The target is a DUF6457 domain-containing protein from Corynebacterium, where DUF stands for "domain of unknown function". Its sequence is: MSGAQEGTGPGRKTAQSAKTLKPAKTAKIKAAPEEVAASTWLTTVTSTLDVDPQVLHATIKDVLDLTSIVAHEHSRPAAPVTAFLAGLAAGQRTSGGTHAEQIEAIQQHLAHLADLARGTR

The binder is a nanobody, whose three variable loops, CDR1 to CDR3, do most of the touching. Both chains are numbered sequentially from their first residue. The starting binder, our first template, is: QVQLQESGGGLVEAGGSLRLSCLGSGLILTLLEVGWFRQAPGKEREFVASIIQLFGTTNYADSVKGRFTISRDNAKNTVYLQMSSLKPEDTAVYYCAGLDASGDEVWGQGTQVTVSS

Predicted complex (target, then binder):
Amino acid sequence: MSGAQEGTGPGRKTAQSAKTLKPAKTAKIKAAPEEVAASTWLTTVTSTLDVDPQVLHATIKDVLDLTSIVAHEHSRPAAPVTAFLAGLAAGQRTSGGTHAEQIEAIQQHLAHLADLARGTR
Amino acid sequence: QVQLQESGGGLVEAGGSLRLSCLGSGLILTLLEVGWFRQAPGKEREFVASIIQLFGTTNYADSVKGRFTISRDNAKNTVYLQMSSLKPEDTAVYYCAGLDASGDEVWGQGTQVTVSS
């Protein structure tokens, strides 16, 4: 949901971010409430843990895909733990590495575990 | 605070295509949602399309569904609006806007799109 004041140009939230005039409801950014809430929470998590947002954005789809596969093919309690272990293993392997190296390691582990989860049928 | 800059506007014939770009002055991924809005002369600004950055979920106004596509290229720090099958009614100033983590809106300056018949 975006708010806008009429006549006020877009800008910064302090000096120039006067609420744009948005008297019409069709002028607002439309958002899926659940996904916005998750995005807000995960922004807090990454900030708190000092994780670069690029790592989160590059890997979140693979994490969600893996947990869905594990929950369906094995068990729901195993799904989040599987993803946690993938992240732990990637972190141990790329300690001190670049964000690109971290992302690659995470994606490799998630892909490997997804194949394993499908192949153990 | 990320600032947004639109580009790619111009004059195009009806039925034609045009791609708008929205470039961030900082990492655009820190905006929770990015969208396109438009305002024709004498009309209120209206929603066109949006994307939730983390999940890639898109939403479109009914008037543009099937003709416009919002996308992003994280390597170029840019959100795009691909416009196809353009109509004179699509003539407007197009604005890129984003919702930041604090719930505040960020808006670009706008780019003119003119569709001639």

The site combines a loop of the target around Ala27 to Ala32 with helix faces carrying Glu35, Ser39, Leu42, His57 and Ile60. It is largely greasy, with polar and charged groups at its edges. The binding effects described here are plausible, but they and the structures are computed predictions, not measurements. Each candidate is compared with the template, the best design so far.

Do the changes Leu32Phe in CDR1, Leu54Ile in CDR2 and Val106Leu in CDR3 cost us anything in predicted binding to the target? In the template, Leu32 rests on the target's Ser39, and Leu54 nestles among Ser39, Leu42, Leu56, His57 and Ile60. Val106 has no lasting contact.

Yes, predicted binding is lost, and by a wide margin, so the template stands. The model finds no placement it trusts, leaving no new contacts to read. One possible reason is that isoleucine, branched close to the backbone, fills Leu54's greasy surroundings less well, but the three changes cannot be separated.

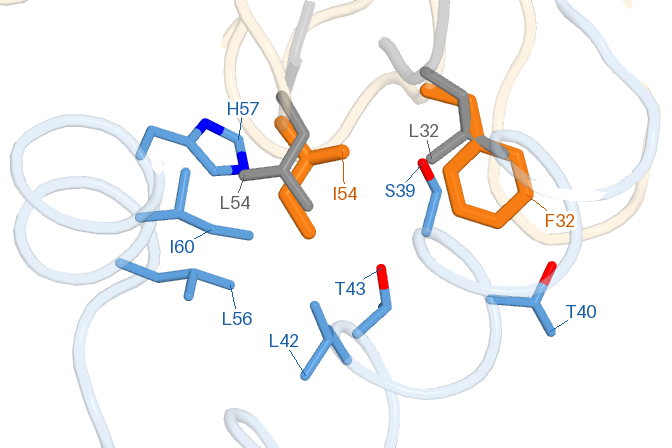
Leu54Ile and Leu32Phe, with old side chains in gray, new ones in orange and target residues in blue, including Ser39, Leu42 and His57. These views use one predicted model apiece and draw its polar contacts as dashes; some don't hold up in repeat predictions, and the text doesn't count them.

Label the Leu54Arg, Thr57Ala variant as gain, loss, or neutral with respect to predicted binding. Both positions are in CDR2: Leu54 sits in the same greasy cluster, while Thr57 hydrogen-bonds to the target's Glu35 and packs against it.

Loss, and a large one by prediction; neither change is kept. Again the model offers no reliable pose. Arginine would bring a charge to a greasy spot, and alanine cannot make threonine's side-chain hydrogen bond. Either could plausibly hurt, and the pair does not say which matters more.

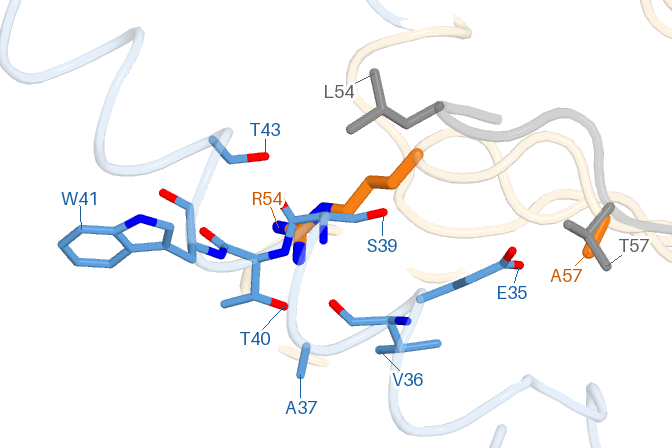
Leu54Arg and Thr57Ala, the variant laid onto the earlier design's pose, near the target's Glu35, Ser39 and Thr43.

What are Leu29Ile, Glu33Gln and Leu99Asp likely to do to predicted binding? The first two are in CDR1. Leu29 packs on the target's His57 and bonds to it through its backbone, and Glu33 lies against Ile29 and Ala31. Leu99, in CDR3, only grazes Ile29.

Likely enhance it: the prediction is better, and all three changes enter the template. The pose shifts. Ile29 of the binder now packs on Pro53, Gln54 and His57, Gln33 keeps Ile29 of the target, and Asp99 still only grazes it. Removing a charge beside greasy residues may help at position 33, though the gain belongs to the trio.

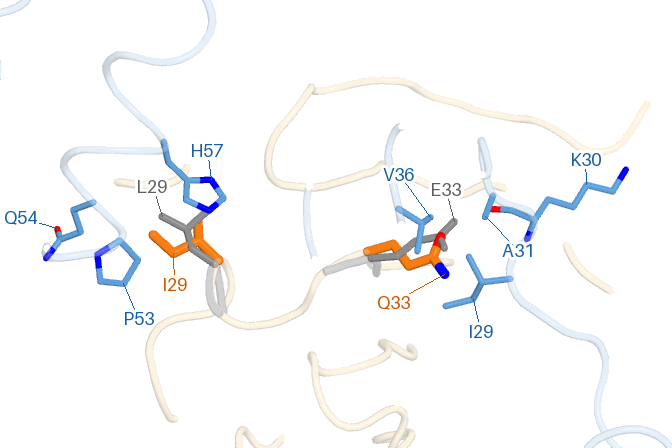
Leu29Ile and Glu33Gln, near the target's Ile29, Pro53, Gln54 and His57.

What happens to predicted binding of the target when the binder carries Leu32His, Asn59Ser, Gly98Ser and Gly103Thr? In the template, Leu32 packs on the target's Ser39 and Thr40, and Asn59 in CDR2 packs on Lys30. In CDR3, Gly98 brushes Ile29 and Gly103 touches nothing steadily.

Binding probably deteriorates, so the template is unchanged. His32 gains a hydrogen bond to Ser39 and packs on Ser39 and Thr43, but Ser59 keeps only a slight touch on Lys30, and Ala101 loses Thr43 as the pose moves. The shorter serine may simply reach less far, a cost the new hydrogen bond does not appear to repay.

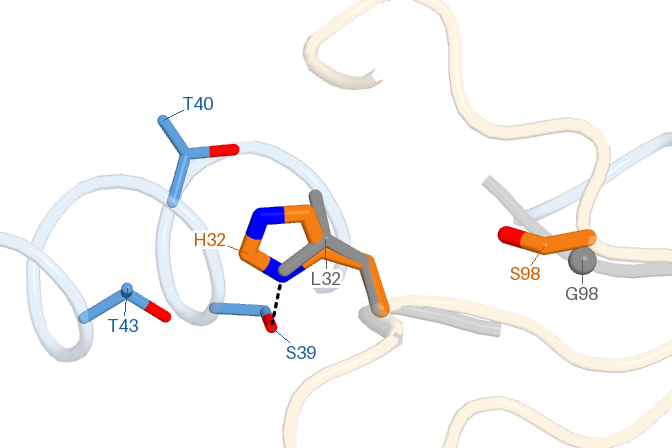
Leu32His and Gly98Ser, the old binder laid onto the new pose, near the target's Ser39, Thr40 and Thr43.

I'm curious whether Ile29Phe in CDR1 together with Phe55Tyr in CDR2 is predicted to leave the target bound more firmly than the template does. Ile29 packs on Pro53, Gln54 and His57 of the target; Phe55 packs on Glu35, Ala38, Ile60 and Leu64.

No, far less firmly, according to the prediction, and the template stays. With no dependable pose, the contacts cannot explain the drop. Perhaps the larger ring at 29 crowds its neighbors, or tyrosine's hydroxyl sits badly in Phe55's mostly greasy surroundings; the pair leaves both open.

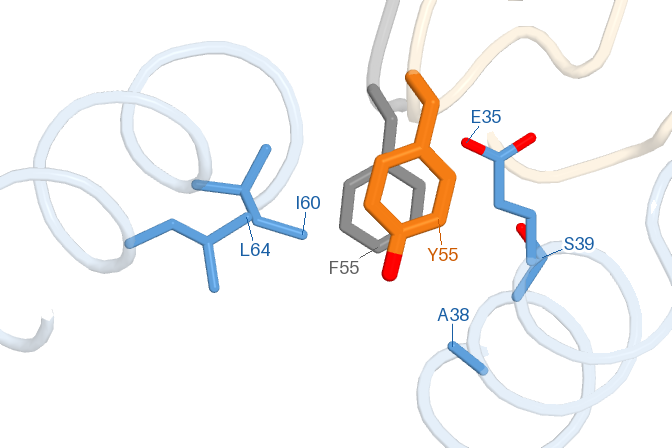
Phe55Tyr, near the target's Glu35, Ala38, Ile60 and Leu64.

Is it true, as my colleague thinks, that the Leu32Ser, Gly35Val, Ser50Met variant is predicted to bind the target more poorly than the template? Leu32 packs on Ser39 and Thr40. Gly35, in CDR1, and Ser50, in CDR2, lightly touch the target's Ile29, and Ser50 also grazes Lys30.

Yes, the prediction sides with your colleague, and the template holds. Met50 does gain packing on Ile29 and Ala31, but Ser32 only brushes Ser39 and Val35 has no steady contact. In the shifted pose, Phe37 loses Lys28 and Ile29, and Ala101 loses Thr43. Serine's small polar side chain probably replaces little of leucine's greasy contact.

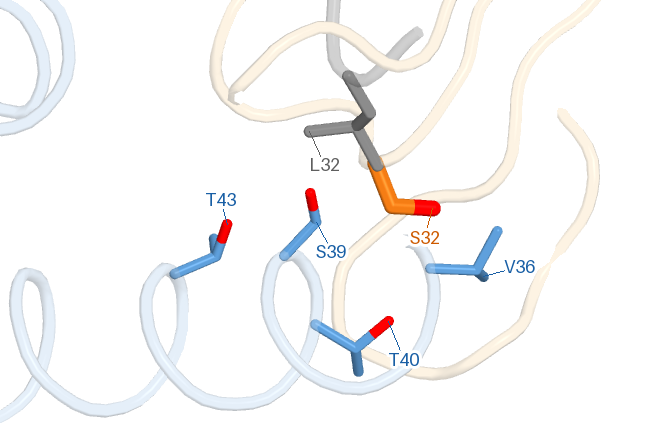
Leu32Ser, near the target's Val36, Ser39, Thr40 and Thr43.

Does the set Leu27Ser, Ile29His, Gly35Tyr and Gly103Tyr cost us anything in predicted binding? Leu27 packs on the target's Gln54, and Ile29 on Pro53, Gln54 and His57. Gly35 just touches the target's Ile29, and Gly103 makes no steady contact.

Yes, some predicted binding is lost, and the template carries on. Ser27 loses Gln54. His29 keeps only His57, with a backbone hydrogen bond to it. Tyr35 packs on Ile29, but Gln33 loses that residue and Phe37 loses Lys28. The likeliest reading is that polar side chains at 27 and 29 give up greasy packing that the added tyrosines do not replace.

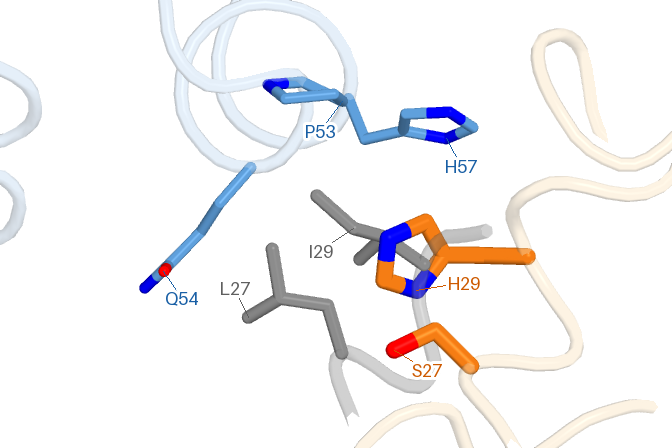
Ile29His and Leu27Ser, near the target's Pro53, Gln54 and His57.

How would you label the predicted binding of the candidate with Gln33His, Leu54Ile and Thr57Val: gain, loss, or neutral? Gln33 packs on the target's Ile29, Leu54 fills its five-residue cluster, and Thr57 both packs on Glu35 and hydrogen-bonds to it.

Loss, again predicted to be large, and nothing is adopted. No pose is trustworthy enough to compare contacts. Valine is close to threonine in size but lacks the hydroxyl, so a missing hydrogen bond to Glu35 is a reasonable suspicion, not a proven cause.

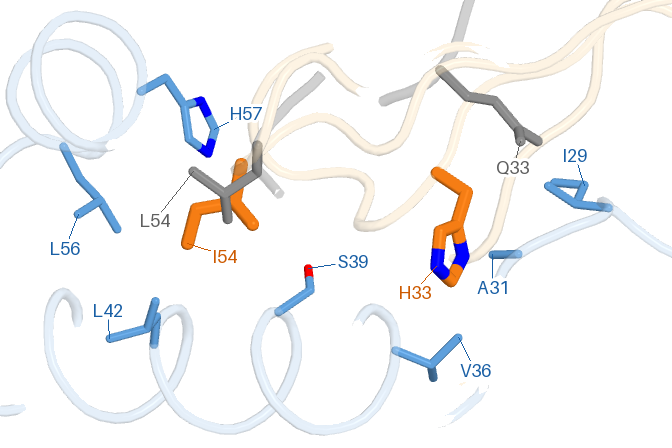
Leu54Ile and Gln33His, near the target's Ile29, Ser39, Leu42 and His57.

What is the combination Leu32Val, Gln53Met, Ser102Arg and Glu105Leu likely to do to predicted binding? Leu32 packs on Ser39 and Thr40, and Gln53, in CDR2, grazes His57. In CDR3, Ser102 has no steady contact, while Glu105 packs on the target's Lys22.

Likely enhance it: the predicted result is better, and all four changes join the template. Leu105 moves onto Ala27 and Ile29, Val32 packs on Val36, and Met53 and Arg102 contact the target no more than before. Elsewhere, Asn59 gains a hydrogen bond to Lys30's backbone and Trp107 packs on Ala27. Greasy Leu105 seems to suit its new neighbors, though credit is shared.

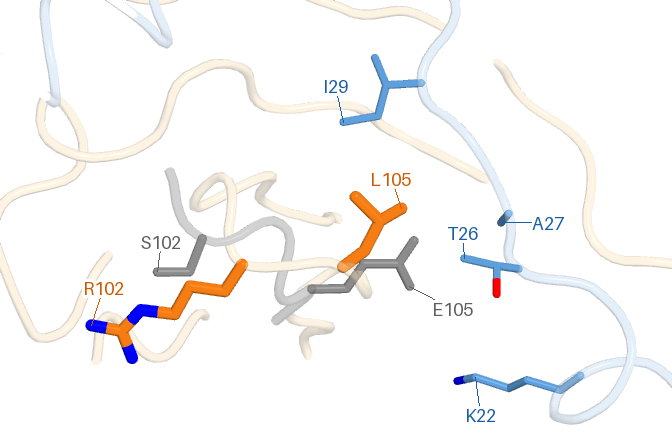
Glu105Leu and Ser102Arg, near the target's Lys22, Ala27 and Ile29.

What happens to predicted binding when the binder carries Thr30Trp in CDR1 and Asn59Tyr in CDR2? Thr30 barely reaches the target's Pro53. Asn59 packs on Lys30 and hydrogen-bonds to its backbone.

Binding probably stays level, so the template is left as it is. Trp30 now packs on Thr43, Ser47 and Pro53; Tyr59 packs on Lys30, Ala31 and Ala32 and hydrogen-bonds to Ala32's backbone. The extra contact from two big aromatic side chains brings no predicted gain, and the contacts do not show why.

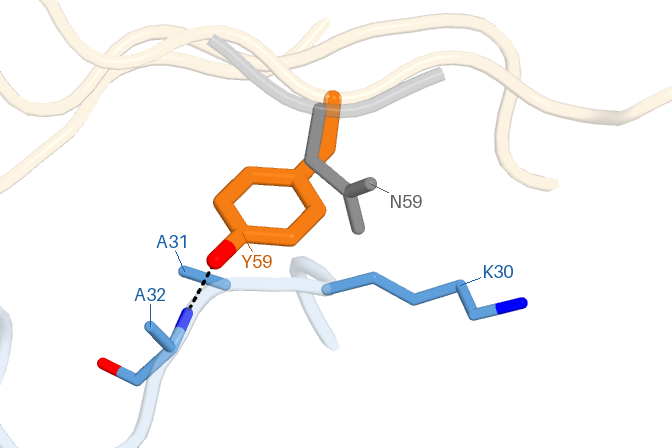
Asn59Tyr, near the target's Lys30, Ala31 and Ala32.

I would appreciate your insight: are Ser50Gly, Ile52Pro and Asn59Val, all in CDR2, predicted to leave the target bound more firmly than the template does? Ser50 and Asn59 each hydrogen-bond to Lys30's backbone, Asn59 also packs on Lys30, and Ile52 packs on Ala31 and Glu35.

No, much less firmly, by prediction, and the template remains. The pose cannot be relied on. Glycine and valine cannot make the side-chain hydrogen bonds they replace, and proline may disturb the loop's backbone; any of these might contribute.

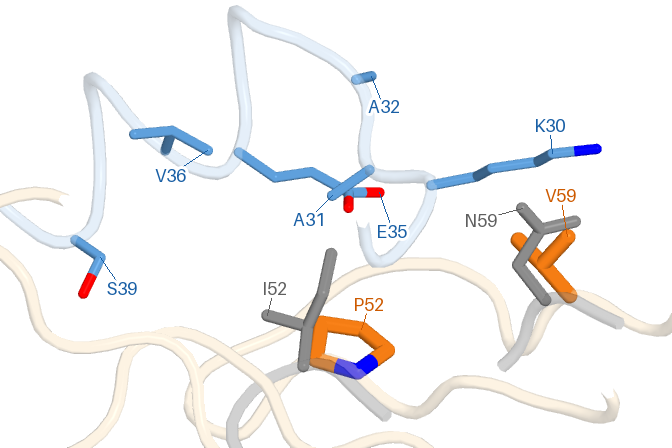
Ile52Pro and Asn59Val, near the target's Lys30, Ala31, Glu35 and Val36.

Is your colleague right that a binder with Val34Tyr in CDR1 and Ala97Phe in CDR3 is predicted to bind more poorly than the template? Both old residues are small and make only slight contact with the target's Ile29.

Yes, right as far as the prediction goes; the template is kept. Phe97 packs on Ile29, but Tyr34 touches nothing steadily. The pose shifts, and the binder's Ile29 loses its packing on Gln54 and His57 along with its backbone hydrogen bond to His57. Two bulky side chains in place of small ones may push the binder out of position.

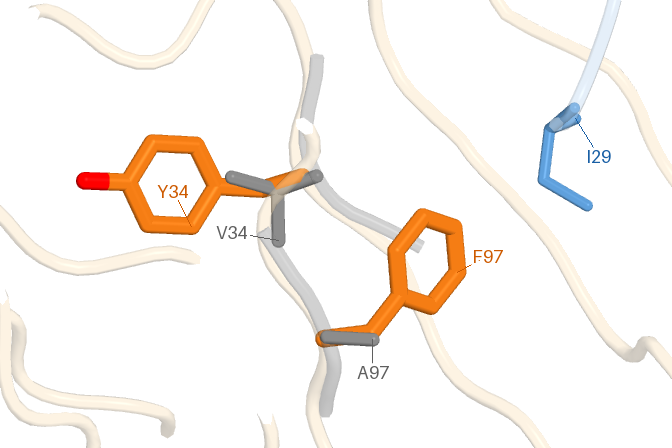
Ala97Phe and Val34Tyr, the old binder laid onto the new pose, near the target's Ile29.

Does swapping in Phe55Ser, Ala101Val and Leu105His cost us anything in predicted binding? Phe55 packs on the target's Glu35, Ala38 and Ile60, Ala101 barely meets Thr40, and Leu105 packs on Ala27 and Ile29.

Yes, predicted binding is lost, and the template does not change. Val101 gains packing on Thr40 and Thr43, and Ser55 hydrogen-bonds to Glu35. Yet Ser55 no longer packs on Ala38 or Ile60, His105 has no steady contact, and Trp107 leaves Ala27. Lost greasy packing at 55 and 105 probably outweighs the gains.

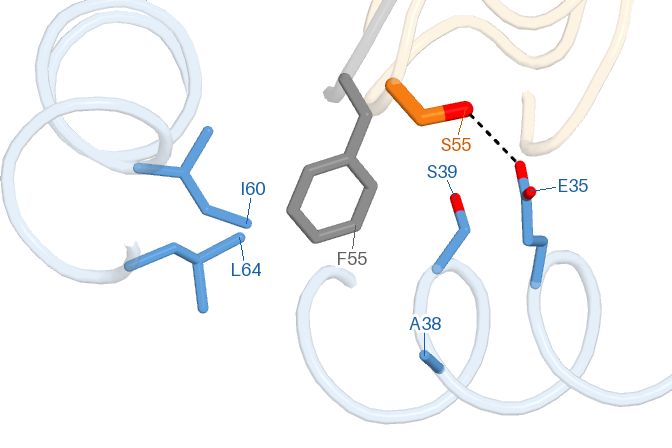
Phe55Ser, near the target's Glu35, Ala38, Ile60 and Leu64.

Gain, loss, or neutral: which label fits the predicted binding of Gln33Leu with Gly35Ala, both in CDR1? Gln33 packs on the target's Ile29, which Gly35 only just touches.

Gain, by prediction, and both changes go into the template. Leu33 still packs on Ile29, while Ala35 has no steady contact. The pose shifts, and Asn59 even loses its hydrogen bond to Lys30's backbone. Greasy leucine may simply suit Ile29 better than polar glutamine does, but the contact list alone does not account for the improvement.

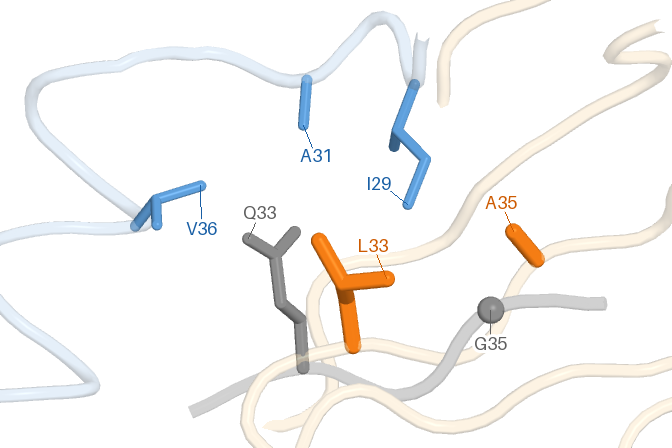
Gln33Leu and Gly35Ala, near the target's Ile29, Ala31 and Val36.

What are Leu33Gln, Asp99Leu, Asp104Asn and Leu105Glu likely to do to predicted binding? Leu33 and Leu105 both pack on the target's Ile29; Asp99 and Asp104, in CDR3, make no steady contact.

Likely diminish it, and heavily; the template is retained. Gln33 keeps Ile29 and adds a hydrogen bond to Lys30's backbone, and Leu99 grazes Ile29, but Glu105 has no steady contact. Putting a charge where Leu105 met a greasy residue may be part of the cost, with four changes sharing the blame.

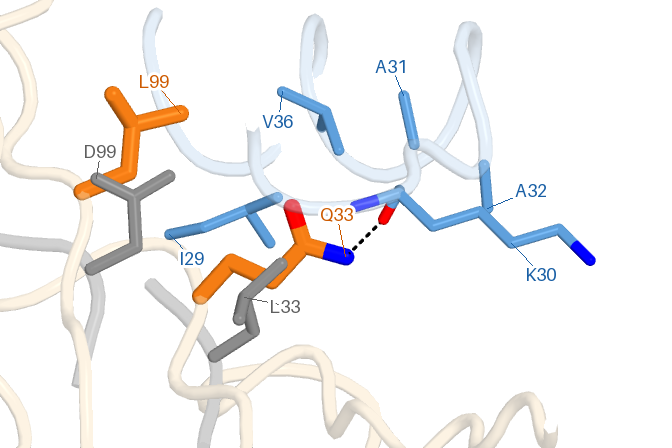
Leu33Gln and Asp99Leu, near the target's Ile29, Lys30, Ala31 and Val36.

What happens to predicted binding when Ser50Ala, Ile52Leu and Phe55Met go into CDR2 together? Ser50 hydrogen-bonds to Lys30's backbone, Ile52 packs on Ala31, Ala32, Glu35 and Val36, and Phe55 packs on Glu35, Ala38 and Ile60.

Binding probably deteriorates badly, so the template stays put. Leu52 keeps all four partners. Met55 packs on Glu35, Lys61 and Leu64, with a backbone hydrogen bond to Glu35. Ala50, however, only grazes Ile29, and as the pose shifts Leu54 loses His57 while gaining Glu35 and Ala38. Alanine cannot replace serine's hydrogen bond, a likely part of the loss.

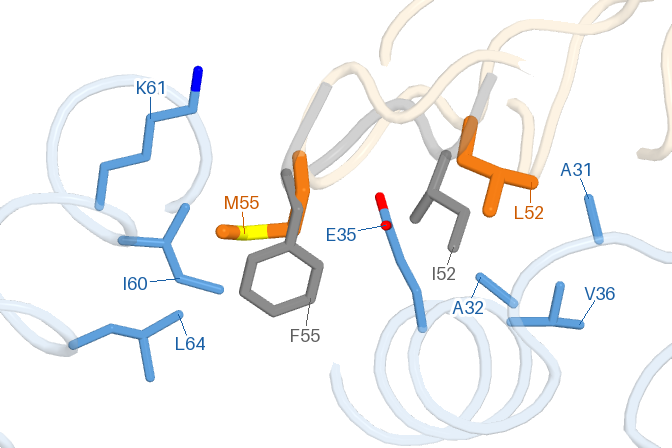
Ile52Leu and Phe55Met, near the target's Ala31, Glu35, Ile60 and Leu64.

I'm curious about Leu27Ile in CDR1 with Leu54Gly in CDR2: is the target predicted to be held more firmly than by the template? Leu27 packs on Gln54, and Leu54 on Ser39, Leu42, Leu56, His57 and Ile60.

No, less firmly, the prediction says, and the template stays. Ile27 keeps Gln54, but Gly54 only grazes His57 and Ile60. Phe55 gains Leu64, while Ile29 loses Pro53 and Val32 loses Val36. Glycine has no side chain to fill the greasy cluster, which probably explains much of the drop.

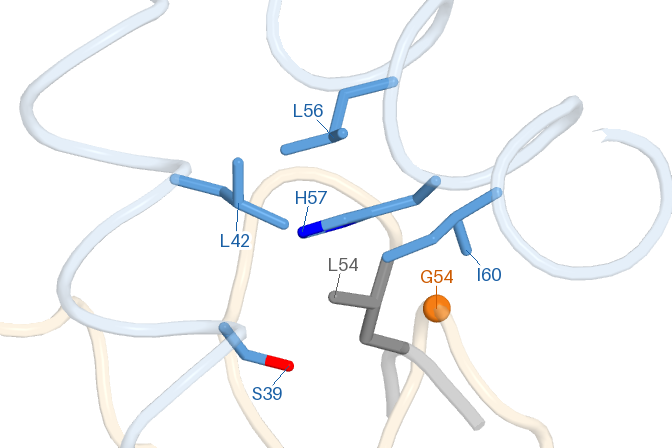
Leu54Gly, near the target's Ser39, Leu42, His57 and Ile60.

Is it true, as my colleague suspects, that Leu27Trp, Leu33Ile and Phe55Ile together are predicted to make a poorer binder than the template? Leu27 packs on Gln54, Leu33 on Ile29, and Phe55 on Glu35, Ala38 and Ile60.

Yes, and much poorer by prediction; none of the three is kept. Trp27 holds Gln54, and Ile33 adds Val36 to Ile29, but Ile55 keeps only Glu35, and Val32 loses Val36. Isoleucine is smaller than phenylalanine, so it may fill less of the space at position 55.

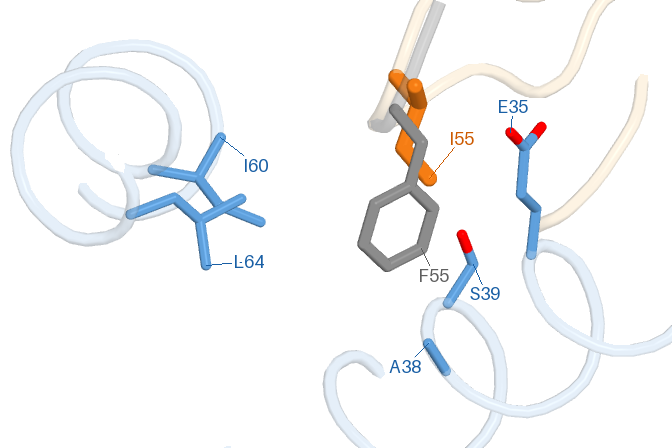
Phe55Ile, near the target's Glu35, Ala38, Ile60 and Leu64.

Does Leu33Gln, joined by Asp104Arg in CDR3, cost us anything in predicted binding? Leu33 packs on the target's Ile29, and Asp104 has no steady contact.

Yes, predicted binding is lost, and the template is unchanged. Gln33 still packs on Ile29, Arg104 still touches nothing steadily, and Ile52 loses Val36 as the pose shifts. A polar side chain against greasy Ile29 may be less favorable, but the contacts barely separate the two designs, and the charge reversal at 104 could matter too.

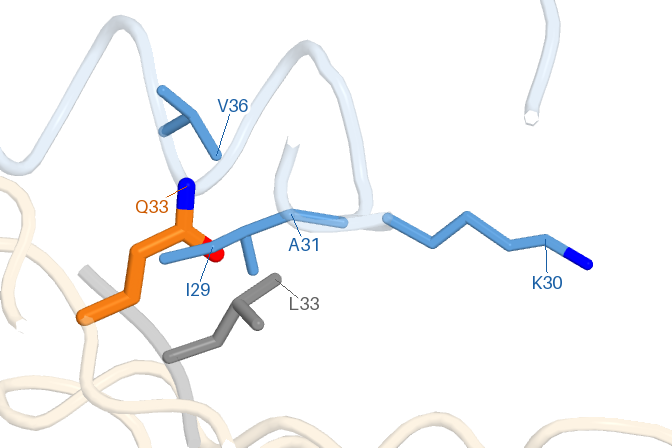
Leu33Gln, near the target's Ile29, Lys30, Ala31 and Val36.

So which design comes out best? It is the template with Leu29Ile, Leu32Val, Glu33Leu, Gly35Ala, Gln53Met, Leu99Asp, Ser102Arg and Glu105Leu relative to the start. It is predicted to bind far better than the starting binder, with a confidently modelled interface: QVQLQESGGGLVEAGGSLRLSCLGSGLIITLVLVAWFRQAPGKEREFVASIIMLFGTTNYADSVKGRFTISRDNAKNTVYLQMSSLKPEDTAVYYCAGDDARGDLVWGQGTQVTVSS

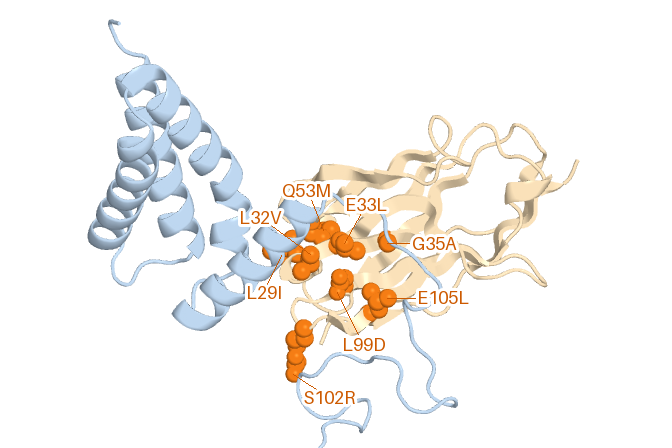
The whole final complex, with the target in pale blue, the binder in pale orange, and the side chains that differ from the start as orange spheres.

What, then, does this target want from a binder? The predictions favor greasy side chains over its greasy patches. Leu54 sits at the center of one, among Ser39, Leu42, Leu56, His57 and Ile60, and every set replacing it with isoleucine, arginine or glycine is predicted to fare worse. Phe55 looks similarly hard to replace: tyrosine, serine, methionine and isoleucine all appear in losing sets. Isoleucine at 29 is favored over phenylalanine or histidine, and leucine at 33 and 105, near the target's Ile29, over the polar or charged residues tried there.

A few polar contacts also seem worth keeping. Thr57 pairs with Glu35, and Ser50 with Lys30's backbone; sets that remove either hydrogen-bonding side chain do badly in the predictions. Position 59 is more forgiving, since tyrosine there, alongside Thr30Trp, leaves the prediction level.

What is best avoided, on these predictions, is charge or lost bulk in the greasy cluster, and large side chains at tight spots such as 34 and 97. More contacts do not guarantee a better prediction. Because every candidate combines changes, these are leanings about positions, not verdicts on single residues, and only experiment can show whether any of these designs binds.